Reading a Mixed-Charge Surface: Substitutions in a Minibinder Against a HAD Family Hydrolase

The target is a HAD family hydrolase from Nostocaceae, and the site poses a mixed chemical problem. Target residues V29, L71 and L72 offer a nonpolar patch, but acids (E63, E64, D67, E74, D75, E112) and the lysines K68 and K78 surround it, with Y113, W114 and R145 at one edge. A binder must cover the greasy part without stranding charges around it. Every structure and every outcome here is a computed prediction, not a laboratory measurement.

Target sequence: MVGVIFDLDGTLWNISSVCANAWNQAIKVANIPRIPITEDDINRVSGLPFIECIKKIFPDIAEENIDKLSLLIEDCEKQEIKTRGGTLYKGVSEYLDILSAQFSLFLVSNCEYWYLQVFLSMPLNSSNSSKTFGDIFLDSECFGRTQKPKAENIIAICQRNNLTNAVYIGDTESDRLAAMRAGVDFIHASYGFGDIESANIKSAASFCEVADMLLHKY

The binder is a 68-residue minibinder that meets the target through helices 1 and 3. In helix 1, L16, L19 and L20 cover the nonpolar patch while R12 pairs with D75. In helix 3, R47, R51 and R54 face target acids. Each candidate below is compared with the parent, the best design so far.

Starting binder sequence: MRVEGFTRDELRRKMLAVLLGDDDEGARALAPYLRPYLDDESEDMRRIVRRFIRAFAKRGVDLEELAR

The predicted pose of the binder on its target:
Amino acid sequence: MVGVIFDLDGTLWNISSVCANAWNQAIKVANIPRIPITEDDINRVSGLPFIECIKKIFPDIAEENIDKLSLLIEDCEKQEIKTRGGTLYKGVSEYLDILSAQFSLFLVSNCEYWYLQVFLSMPLNSSNSSKTFGDIFLDSECFGRTQKPKAENIIAICQRNNLTNAVYIGDTESDRLAAMRAGVDFIHASYGFGDIESANIKSAASFCEVADMLLHKY
Amino acid sequence: MRVEGFTRDELRRKMLAVLLGDDDEGARALAPYLRPYLDDESEDMRRIVRRFIRAFAKRGVDLEELAR
């Protein structure tokens, strides 16, 4: 059975402005001197586990302040994300519904567990559907739950769902490497945040193109 | 006086207030409520509680012993 496994940030939705706002609120409350965090700052660390994001955005942070800042940022993010959510890329709701009729769909992300649960609880379509993303995806995994590299989480999803073939959809070079290490096919969501230098990968400039590639090749 | 009865959100808010104020006594008072989350009841709360305990340990306040 062919499984389709998606990354979240930079592939299905963009949360960058909501995160930048939350992070700027946290540094203000914590009195951390820094120039304001931009959406580009968030984009450049998108796909990394949360503590790694903090270390890269605050490279000079004193070790004793990492845990304090992480708790403040997470609280601010929870408030902003629960209120505003992210912005779905064009066609995601419609094409995921179509794809779910023909494929088994899964999520694997380097995100925190609470963040994955918030996304899964959101309505697929705000107009006529009572479906949530949790109804679309048969199984999911994240770094926040397992503390394992993305490749191991992809393998775990494949094994526990008896997938003989799988394709991973992601936007960064780290996603490509994770797919390669897990032994699954890869489609690059080039509309996301990362550039991939390899010339021999399949690239999609929109989610519509991702769906077209899946429906014609698998 | 109630020793238990916090929701997850209430406990998290109290932990943040105590942490922002560097309130060692407040942290010690919260320690008994942290135990359920050290035992893998909630992956996210376990992580939050562990980071909270570490933040105060760096101040010389041993909350893990008090949470047992």
């Amino acid at each position: 059975m062919v499984g389709v496994i998606f990354d979240l940030d930079g592939t299905l939705w963009n949360i960058s402005s909501v995160c930048a706002n939350a992070w700027n609120q946290a540094i203000k409350v914590a009195n951390i001197p820094r120039i304001p965090i931009t959406e580009d700052d968030i984009n450049r660390v998108s796909g990394l586990p949360f503590i790694e994001c903090i270390k890269k955005i605050f490279p000079d942070i004193a070790e004793e302040n990492i845990d304090k800042l992480s708790l403040l940022i997470e609280d601010c993010e929870k408030q902003e994300i629960k209120t505003r959510g992210g912005t779905l890329y064009k066609g995601v709701s419609e094409y995921l519904d179509i794809l779910s009729a023909q494929f088994s769909l899964f999520l694997v992300s380097n995100c925190e567990y609470w963040y994955l649960q918030v996304f899964l609880s959101m309505p697929l379509n705000s107009s006529n559907s009572s479906k949530t993303f949790g109804d679309i995806f048969l199984d999911s995994e994240c770094f926040g739950r397992t503390q394992k590299p993305k490749a191991e989480n992809i393998i775990a999803i494949c094994q526990r769902n008896n997938l003989t073939n799988a394709v991973y959809i992601g936007d960064t070079e780290s996603d490509r490497l994770a797919a390669m290490r897990a032994g699954v096919d890869f489609i690059h969501a080039s509309y996301g945040f990362g550039d991939i230098e390899s010339a021999n990968i399949k690239s999609a400039a929109s989610f519509c193109e991702v769906a077209d590639m899946l429906l014609h090749k698998y | 006086m109630r020793v238990e009865g916090f929701t997850r959100d209430e406990l998290r808010r109290k932990m943040l207030a105590v942490l922002l104020g560097d309130d060692d006594e407040g942290a010690r008072a919260l320690a008994p409520y942290l135990r359920p989350y050290l035992d893998d009841e909630s992956e996210d709360m376990r992580r939050i509680v562990r980071r909270f305990i570490r933040a105060f340990a760096k101040r010389g306040v041993d909350l893990e012993e008090l949470a047992r």

1. The first candidate combines L19F and R54A. In the parent, L19 in helix 1 packs against target K68 and L71, while R54 in helix 3 forms a salt bridge with D67. The candidate is less likely to bind, by the model, and the parent stays. Neither new side chain is placed reliably, so new contacts cannot be read. Alanine has no charge to offer D67, which may account for part of the loss.

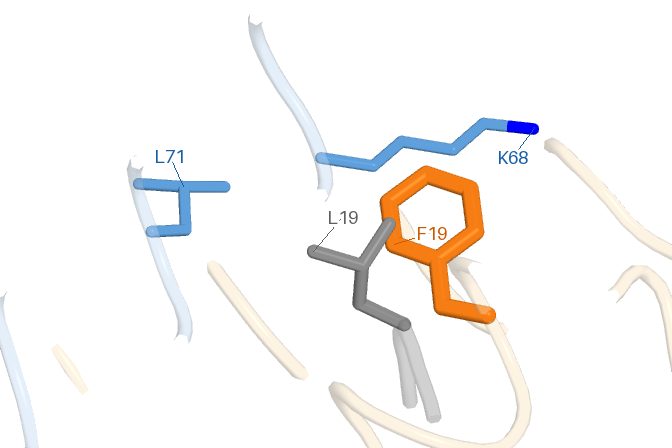
Close-up of L19F beside target residues K68 and L71, with the old side chain in gray, the new one in orange and the target in blue. These views use one predicted model apiece and draw its polar contacts as dashes; the text follows the consensus of the predictions, so the two can differ.

2. The next candidate carries L19I and D44E. L19 packs against K68 and L71; D44, near the start of helix 3, packs against W114. The pair is predicted to be neutral, and the parent is kept. I19 still covers K68 but loses L71, and E44 now forms a salt bridge with K78 instead of packing against W114. Elsewhere, L20 loses V29 and R54 loses its packing on D67. The new charge pair may roughly offset these losses.

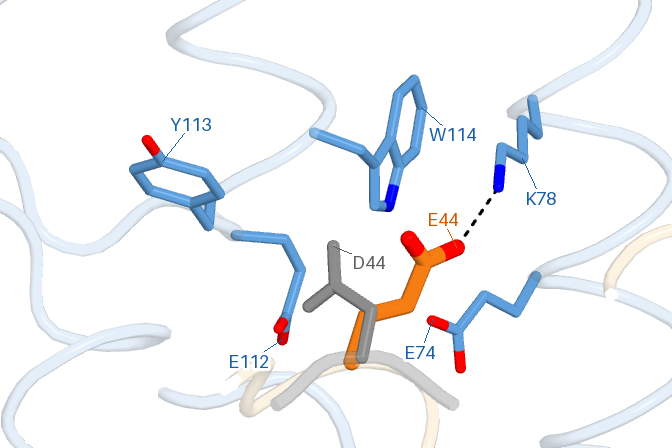
Close-up of D44E with target residues E74, K78, E112, Y113 and W114.

3. This candidate joins D44L to F52V, both in helix 3. D44 packs against W114, while F52 only grazes L71. The candidate scores below the parent, which remains in place. The model gives no dependable position for either new side chain. Leucine cannot make the polar interactions open to aspartate, a possible cost at this charged edge, though the two substitutions cannot be separated.

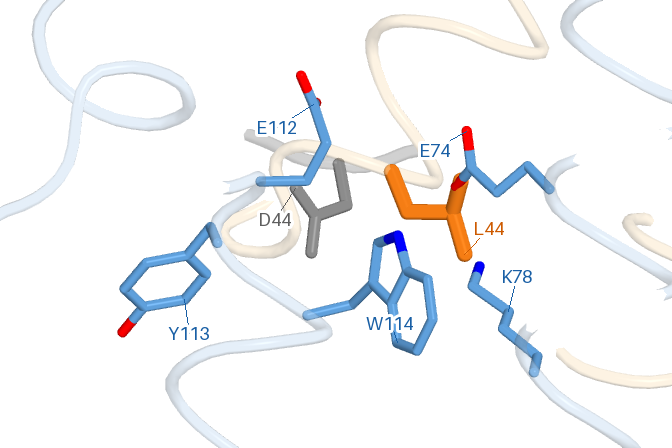
Close-up of D44L, laid onto the earlier design's pose, with target residues E74, K78, E112, Y113 and W114.

4. Here there is a single substitution, L20K. L20 sits in helix 1 and packs against target V29 and L72. The change is predicted to be deleterious, so the parent is unchanged. The lysine has no trustworthy placement. The likely reason is that a positive charge is poorly suited to a nonpolar spot, with the target's own K68 close by.

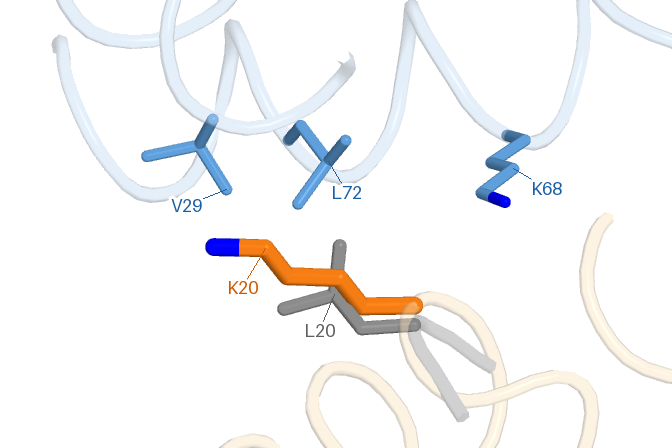
Close-up of L20K, laid onto the earlier design's pose, with target residues V29, K68 and L72.

5. Two neighbors at the start of helix 3 change together: E43D and D44V. E43 packs against target R145, and D44 against W114. By the model, this candidate is less likely to bind than the parent, which is retained. The new contacts are too uncertain to interpret. Valine removes the polar group at position 44, which may hurt, but the shorter acid at position 43 could also contribute.

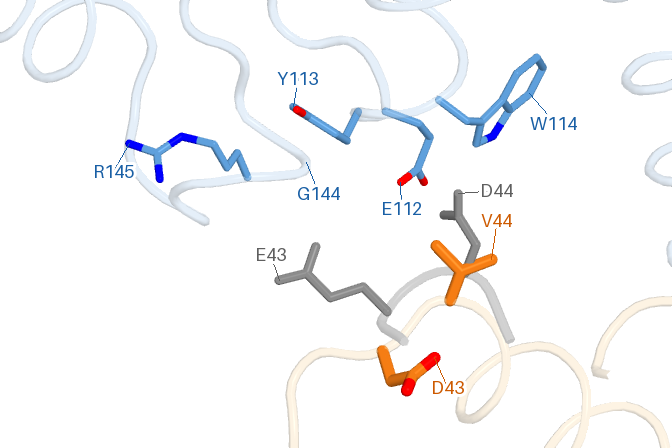
Close-up of D44V and E43D with target residues E112, Y113, W114, G144 and R145.

6. The substitution is E43P, at the first residue of helix 3, where E43 packs against R145. The candidate scores above the parent and becomes the new parent. P43 keeps R145 and adds packing against Y113, while R51 loses its salt bridge with E74. The nonpolar proline ring probably suits the aromatic face of Y113 better than a charged glutamate does.

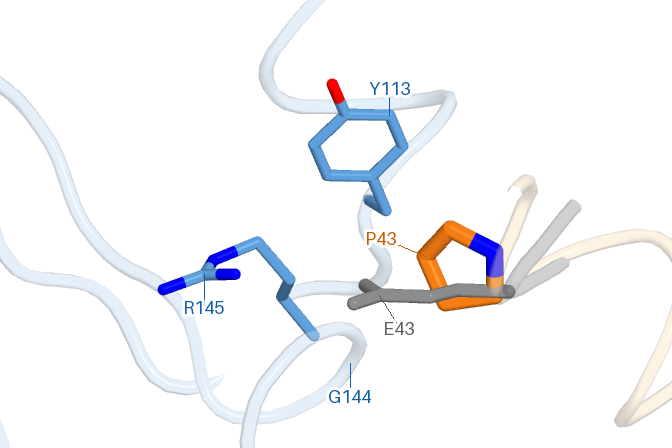
Close-up of E43P with target residues Y113, G144 and R145.

7. This candidate places two tyrosines in helix 3, P43Y and R47Y. P43 packs against Y113 and R145; R47 forms salt bridges with E74 and E112. The pair is predicted to be strongly deleterious, and the parent holds. No reliable pose shows where the tyrosines go. Two bulky rings may be hard to fit along this edge, although the model does not show which one matters more.

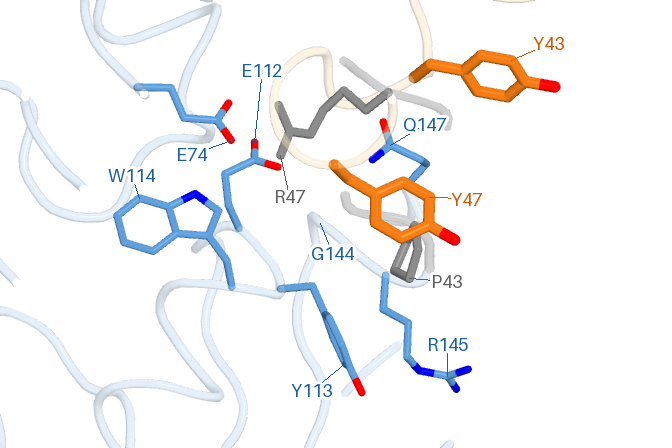
Close-up of R47Y and P43Y, laid onto the earlier design's pose, with target residues E74, E112, Y113, W114, G144, R145 and Q147.

8. Farther along helix 3 come A55L and K58Y. A55 just reaches D67 and K68. K58 packs against E64, hydrogen-bonds to the backbone of E63 and forms a salt bridge with D67. The candidate scores below the parent and is set aside. L55 now packs against E64, D67 and K68, yet Y58 keeps only E64, and D22 loses its salt bridge with K68. The added bulk of leucine may disturb its surroundings; more packing at one position does not guarantee a better prediction.

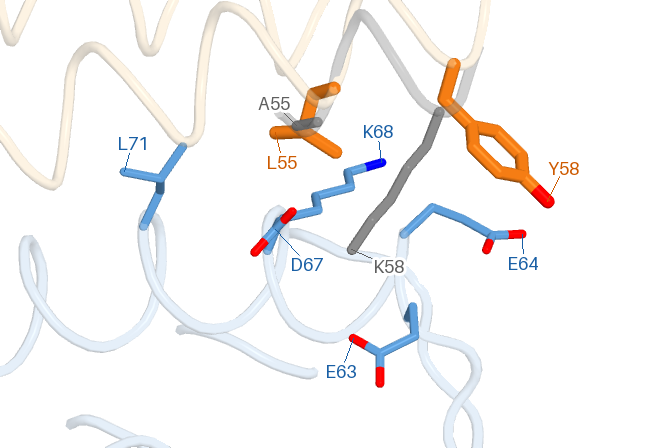
Close-up of K58Y and A55L with target residues E63, E64, D67, K68 and L71.

9. The candidate pairs R47K with F52N in helix 3. R47 forms salt bridges with E74 and E112, and F52 lightly touches L71. It is far less likely to bind, by the model, and the parent stays. Neither replacement is confidently positioned. Lysine preserves the positive charge, so the exchange of a large nonpolar ring for a small polar group at position 52 is a plausible, unproven cause.

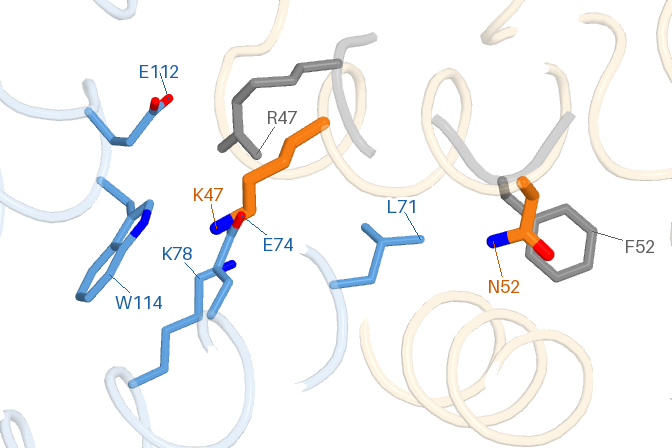
Close-up of R47K and F52N, laid onto the earlier design's pose, with target residues L71, E74, K78, E112 and W114.

10. Two valines enter together, L19V in helix 1 and A55V in helix 3. L19 packs against K68 and L71; A55 makes only slight contact with D67 and K68. The pair is predicted to be beneficial and is carried forward as the parent. V19 keeps K68 but gives up L71, V55 packs against D67 and K68, and R51 regains its salt bridge with E74. The extra nonpolar surface at position 55 may help, but credit cannot be divided between the valines.

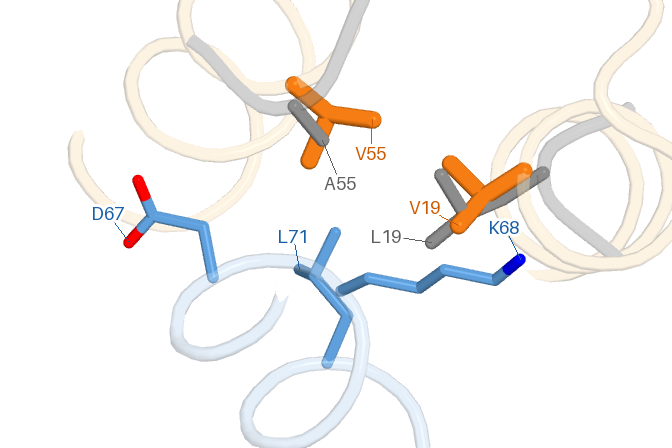
Close-up of L19V and A55V with target residues D67, K68 and L71.

11. The substitutions are R13I in helix 1 and D22M in the loop after it. R13 has no steady contact with the target, whereas D22 forms a salt bridge with K68. The candidate scores far below the parent, which is kept. The resulting contacts cannot be resolved. Uncharged methionine cannot replace the attraction between D22 and K68, a likely contributor, though R13I has not been tested alone.

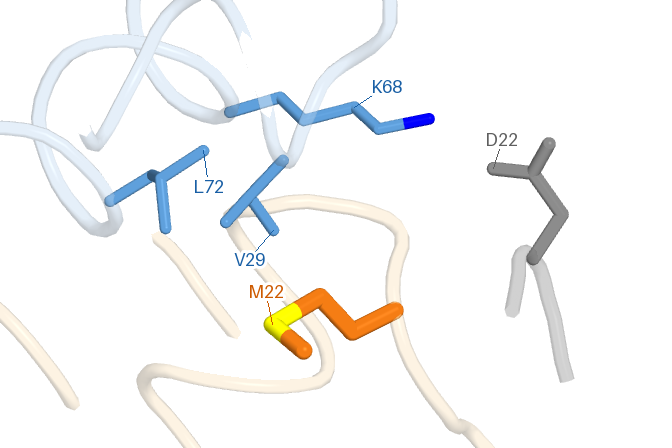
Close-up of D22M, laid onto the earlier design's pose, with target residues V29, K68 and L72.

12. K58F stands alone in this candidate. Near the far end of helix 3, K58 packs against E64 and forms a salt bridge with D67. The candidate is more likely to bind, by the model, and it replaces the parent. F58 packs against both E63 and E64, at the cost of the D67 salt bridge. Its large nonpolar ring may gain more by covering the carbon chains of these glutamates than the lost charge pair provided.

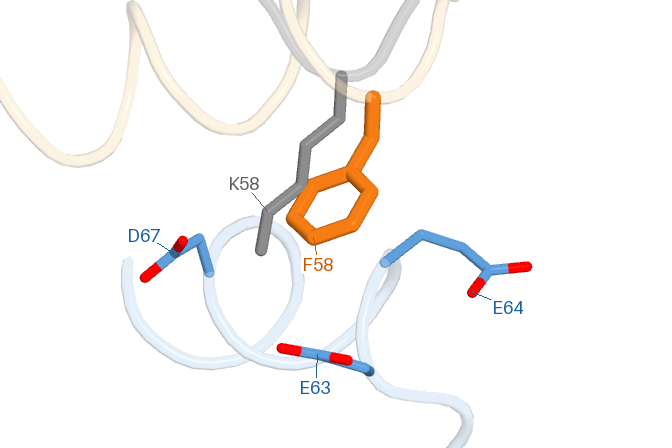
Close-up of K58F with target residues E63, E64 and D67.

13. L20A trims a leucine in helix 1 that packs against V29 and L72. The change is predicted to be neutral, leaving the parent in place. A20 makes only faint contact with V29, K68 and L72; L16 loses its packing on L72, and R51 its salt bridge with E74. These losses would suggest a penalty, so the contacts do not explain the result.

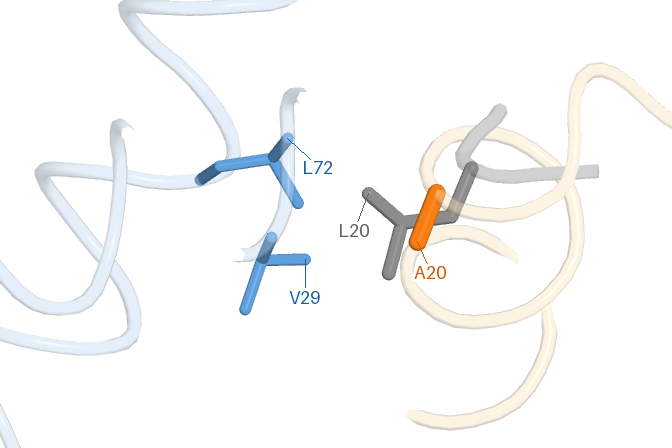
Close-up of L20A with target residues V29 and L72.

14. In R54H, the arginine in helix 3 that packs against D67 and forms a salt bridge with it becomes histidine. The candidate scores below the parent and is not adopted. H54 still packs against D67 and hydrogen-bonds to it, but the salt bridge is gone. Histidine is often uncharged near neutral pH, so it probably answers this acid less strongly than arginine.

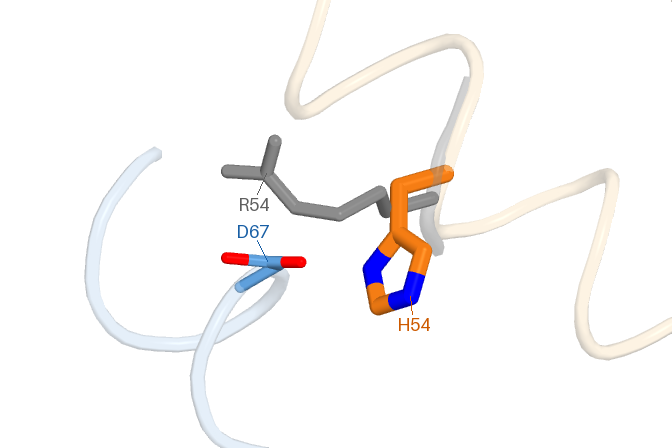
Close-up of R54H with target residue D67.

15. This candidate combines V19F with F58K, which restores the starting residue at position 58. V19 packs against K68, and F58 against E63 and E64. The pair is predicted to be strongly deleterious; the parent survives. Its new side chains lack a dependable pose. Losing the nonpolar ring at position 58 should cost something, given the single K58F result, but the share due to the bulkier residue at position 19 is unknown.

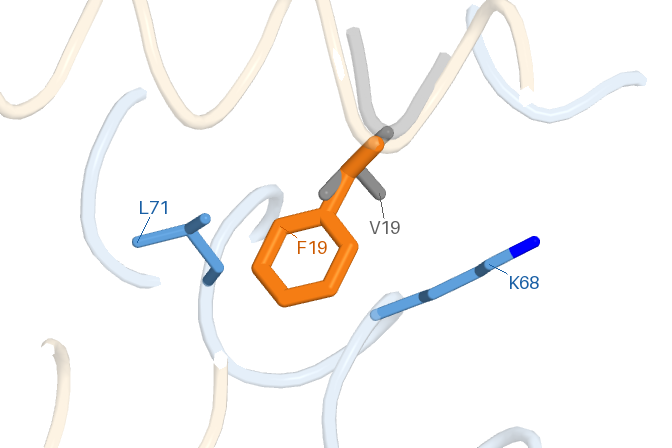
Close-up of V19F with target residues K68 and L71.

16. S42D lies in the loop just before helix 3, and R47Q lies within the helix. S42 has no steady target contact, while R47 forms salt bridges with E74 and E112. Together they score above the parent and are carried forward. D42 lightly touches Y113, Q47 lightly touches Q147, and R51 gains a salt bridge with E112. That new charge pair may partly compensate for the loss of R47, but neither substitution can claim the gain alone.

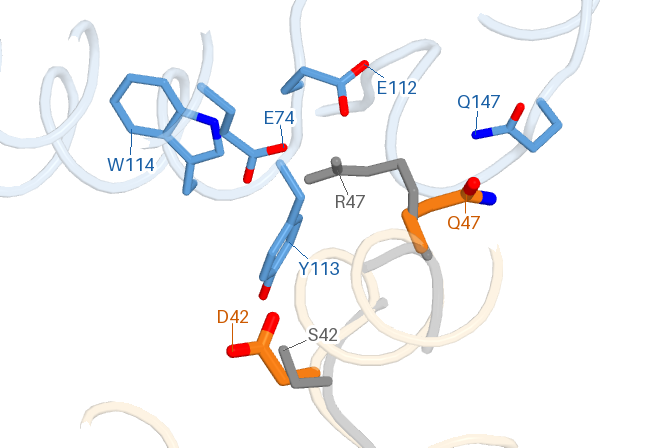
Close-up of R47Q and S42D with target residues E74, E112, Y113, W114 and Q147.

17. The candidate joins I48S and R51K in helix 3. I48 packs against L71 and E74; R51 packs against D67 and L71 and forms salt bridges with E74 and E112. It is more likely to bind than the parent, by the model, and takes its place. S48 makes only light contact with L71 and E74. K51 keeps its packing and the E74 salt bridge, gains a hydrogen bond to S70 and loses E112. Retaining a positive charge at position 51 probably matters, though the separate effects remain unknown.

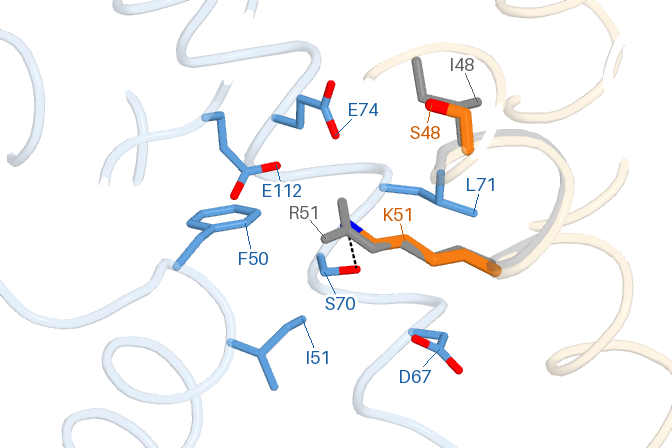
Close-up of R51K and I48S with target residues F50, I51, D67, S70, L71, E74 and E112.

This last candidate is the overall best, and it is predicted to be far more likely to bind than the starting design. It carries L19V, S42D, E43P, R47Q, I48S, R51K, A55V and K58F.

Final binder sequence: MRVEGFTRDELRRKMLAVVLGDDDEGARALAPYLRPYLDDEDPDMRQSVRKFIRVFAFRGVDLEELAR

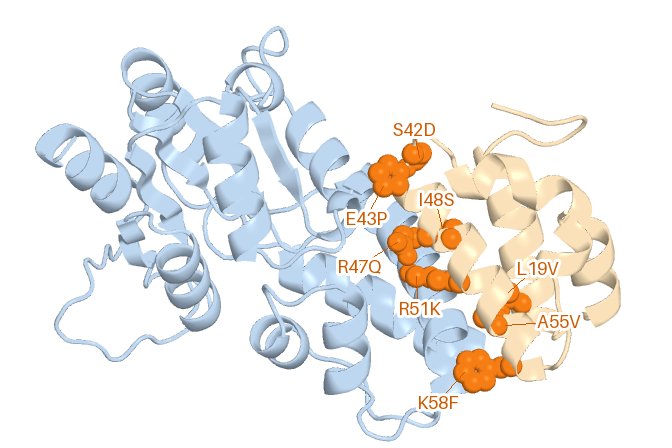
The whole final complex, with the target in pale blue, the binder in pale orange and the side chains that differ from the start shown as orange spheres.

What does this target want from a binder? In helix 1, the predictions favor nonpolar residues facing the central patch. L16 packs against L71 and L72. Position 20 tolerates alanine but not lysine, so charge is the thing to avoid there. At position 19, valine belongs to a favorable pair, while phenylalanine appears only in unfavorable ones. D22 is worth keeping opposite K68, although its only replacement was tested alongside another change.

In helix 3, charge should answer charge. Arginine at position 54 suits D67, and histidine alone is predicted to be worse. Position 51 favors a positive side chain facing E74. Position 47 does not strictly need one, since glutamine belongs to a favorable pair.

Nonpolar side chains also have a place among the charges. Proline at position 43 and phenylalanine at position 58 are each favored on their own, against Y113 and the E63/E64 pair respectively. Valine at position 55 is favored only as part of a pair, and the larger leucine appears in an unfavorable one. D44 is best left acidic: in the final model it hydrogen-bonds to the backbone of Y113 and W114, and both candidates with a nonpolar residue there score lower, though each carried a second change. F52 also merits caution, since both candidates that altered it were predicted to be worse, again in pairs.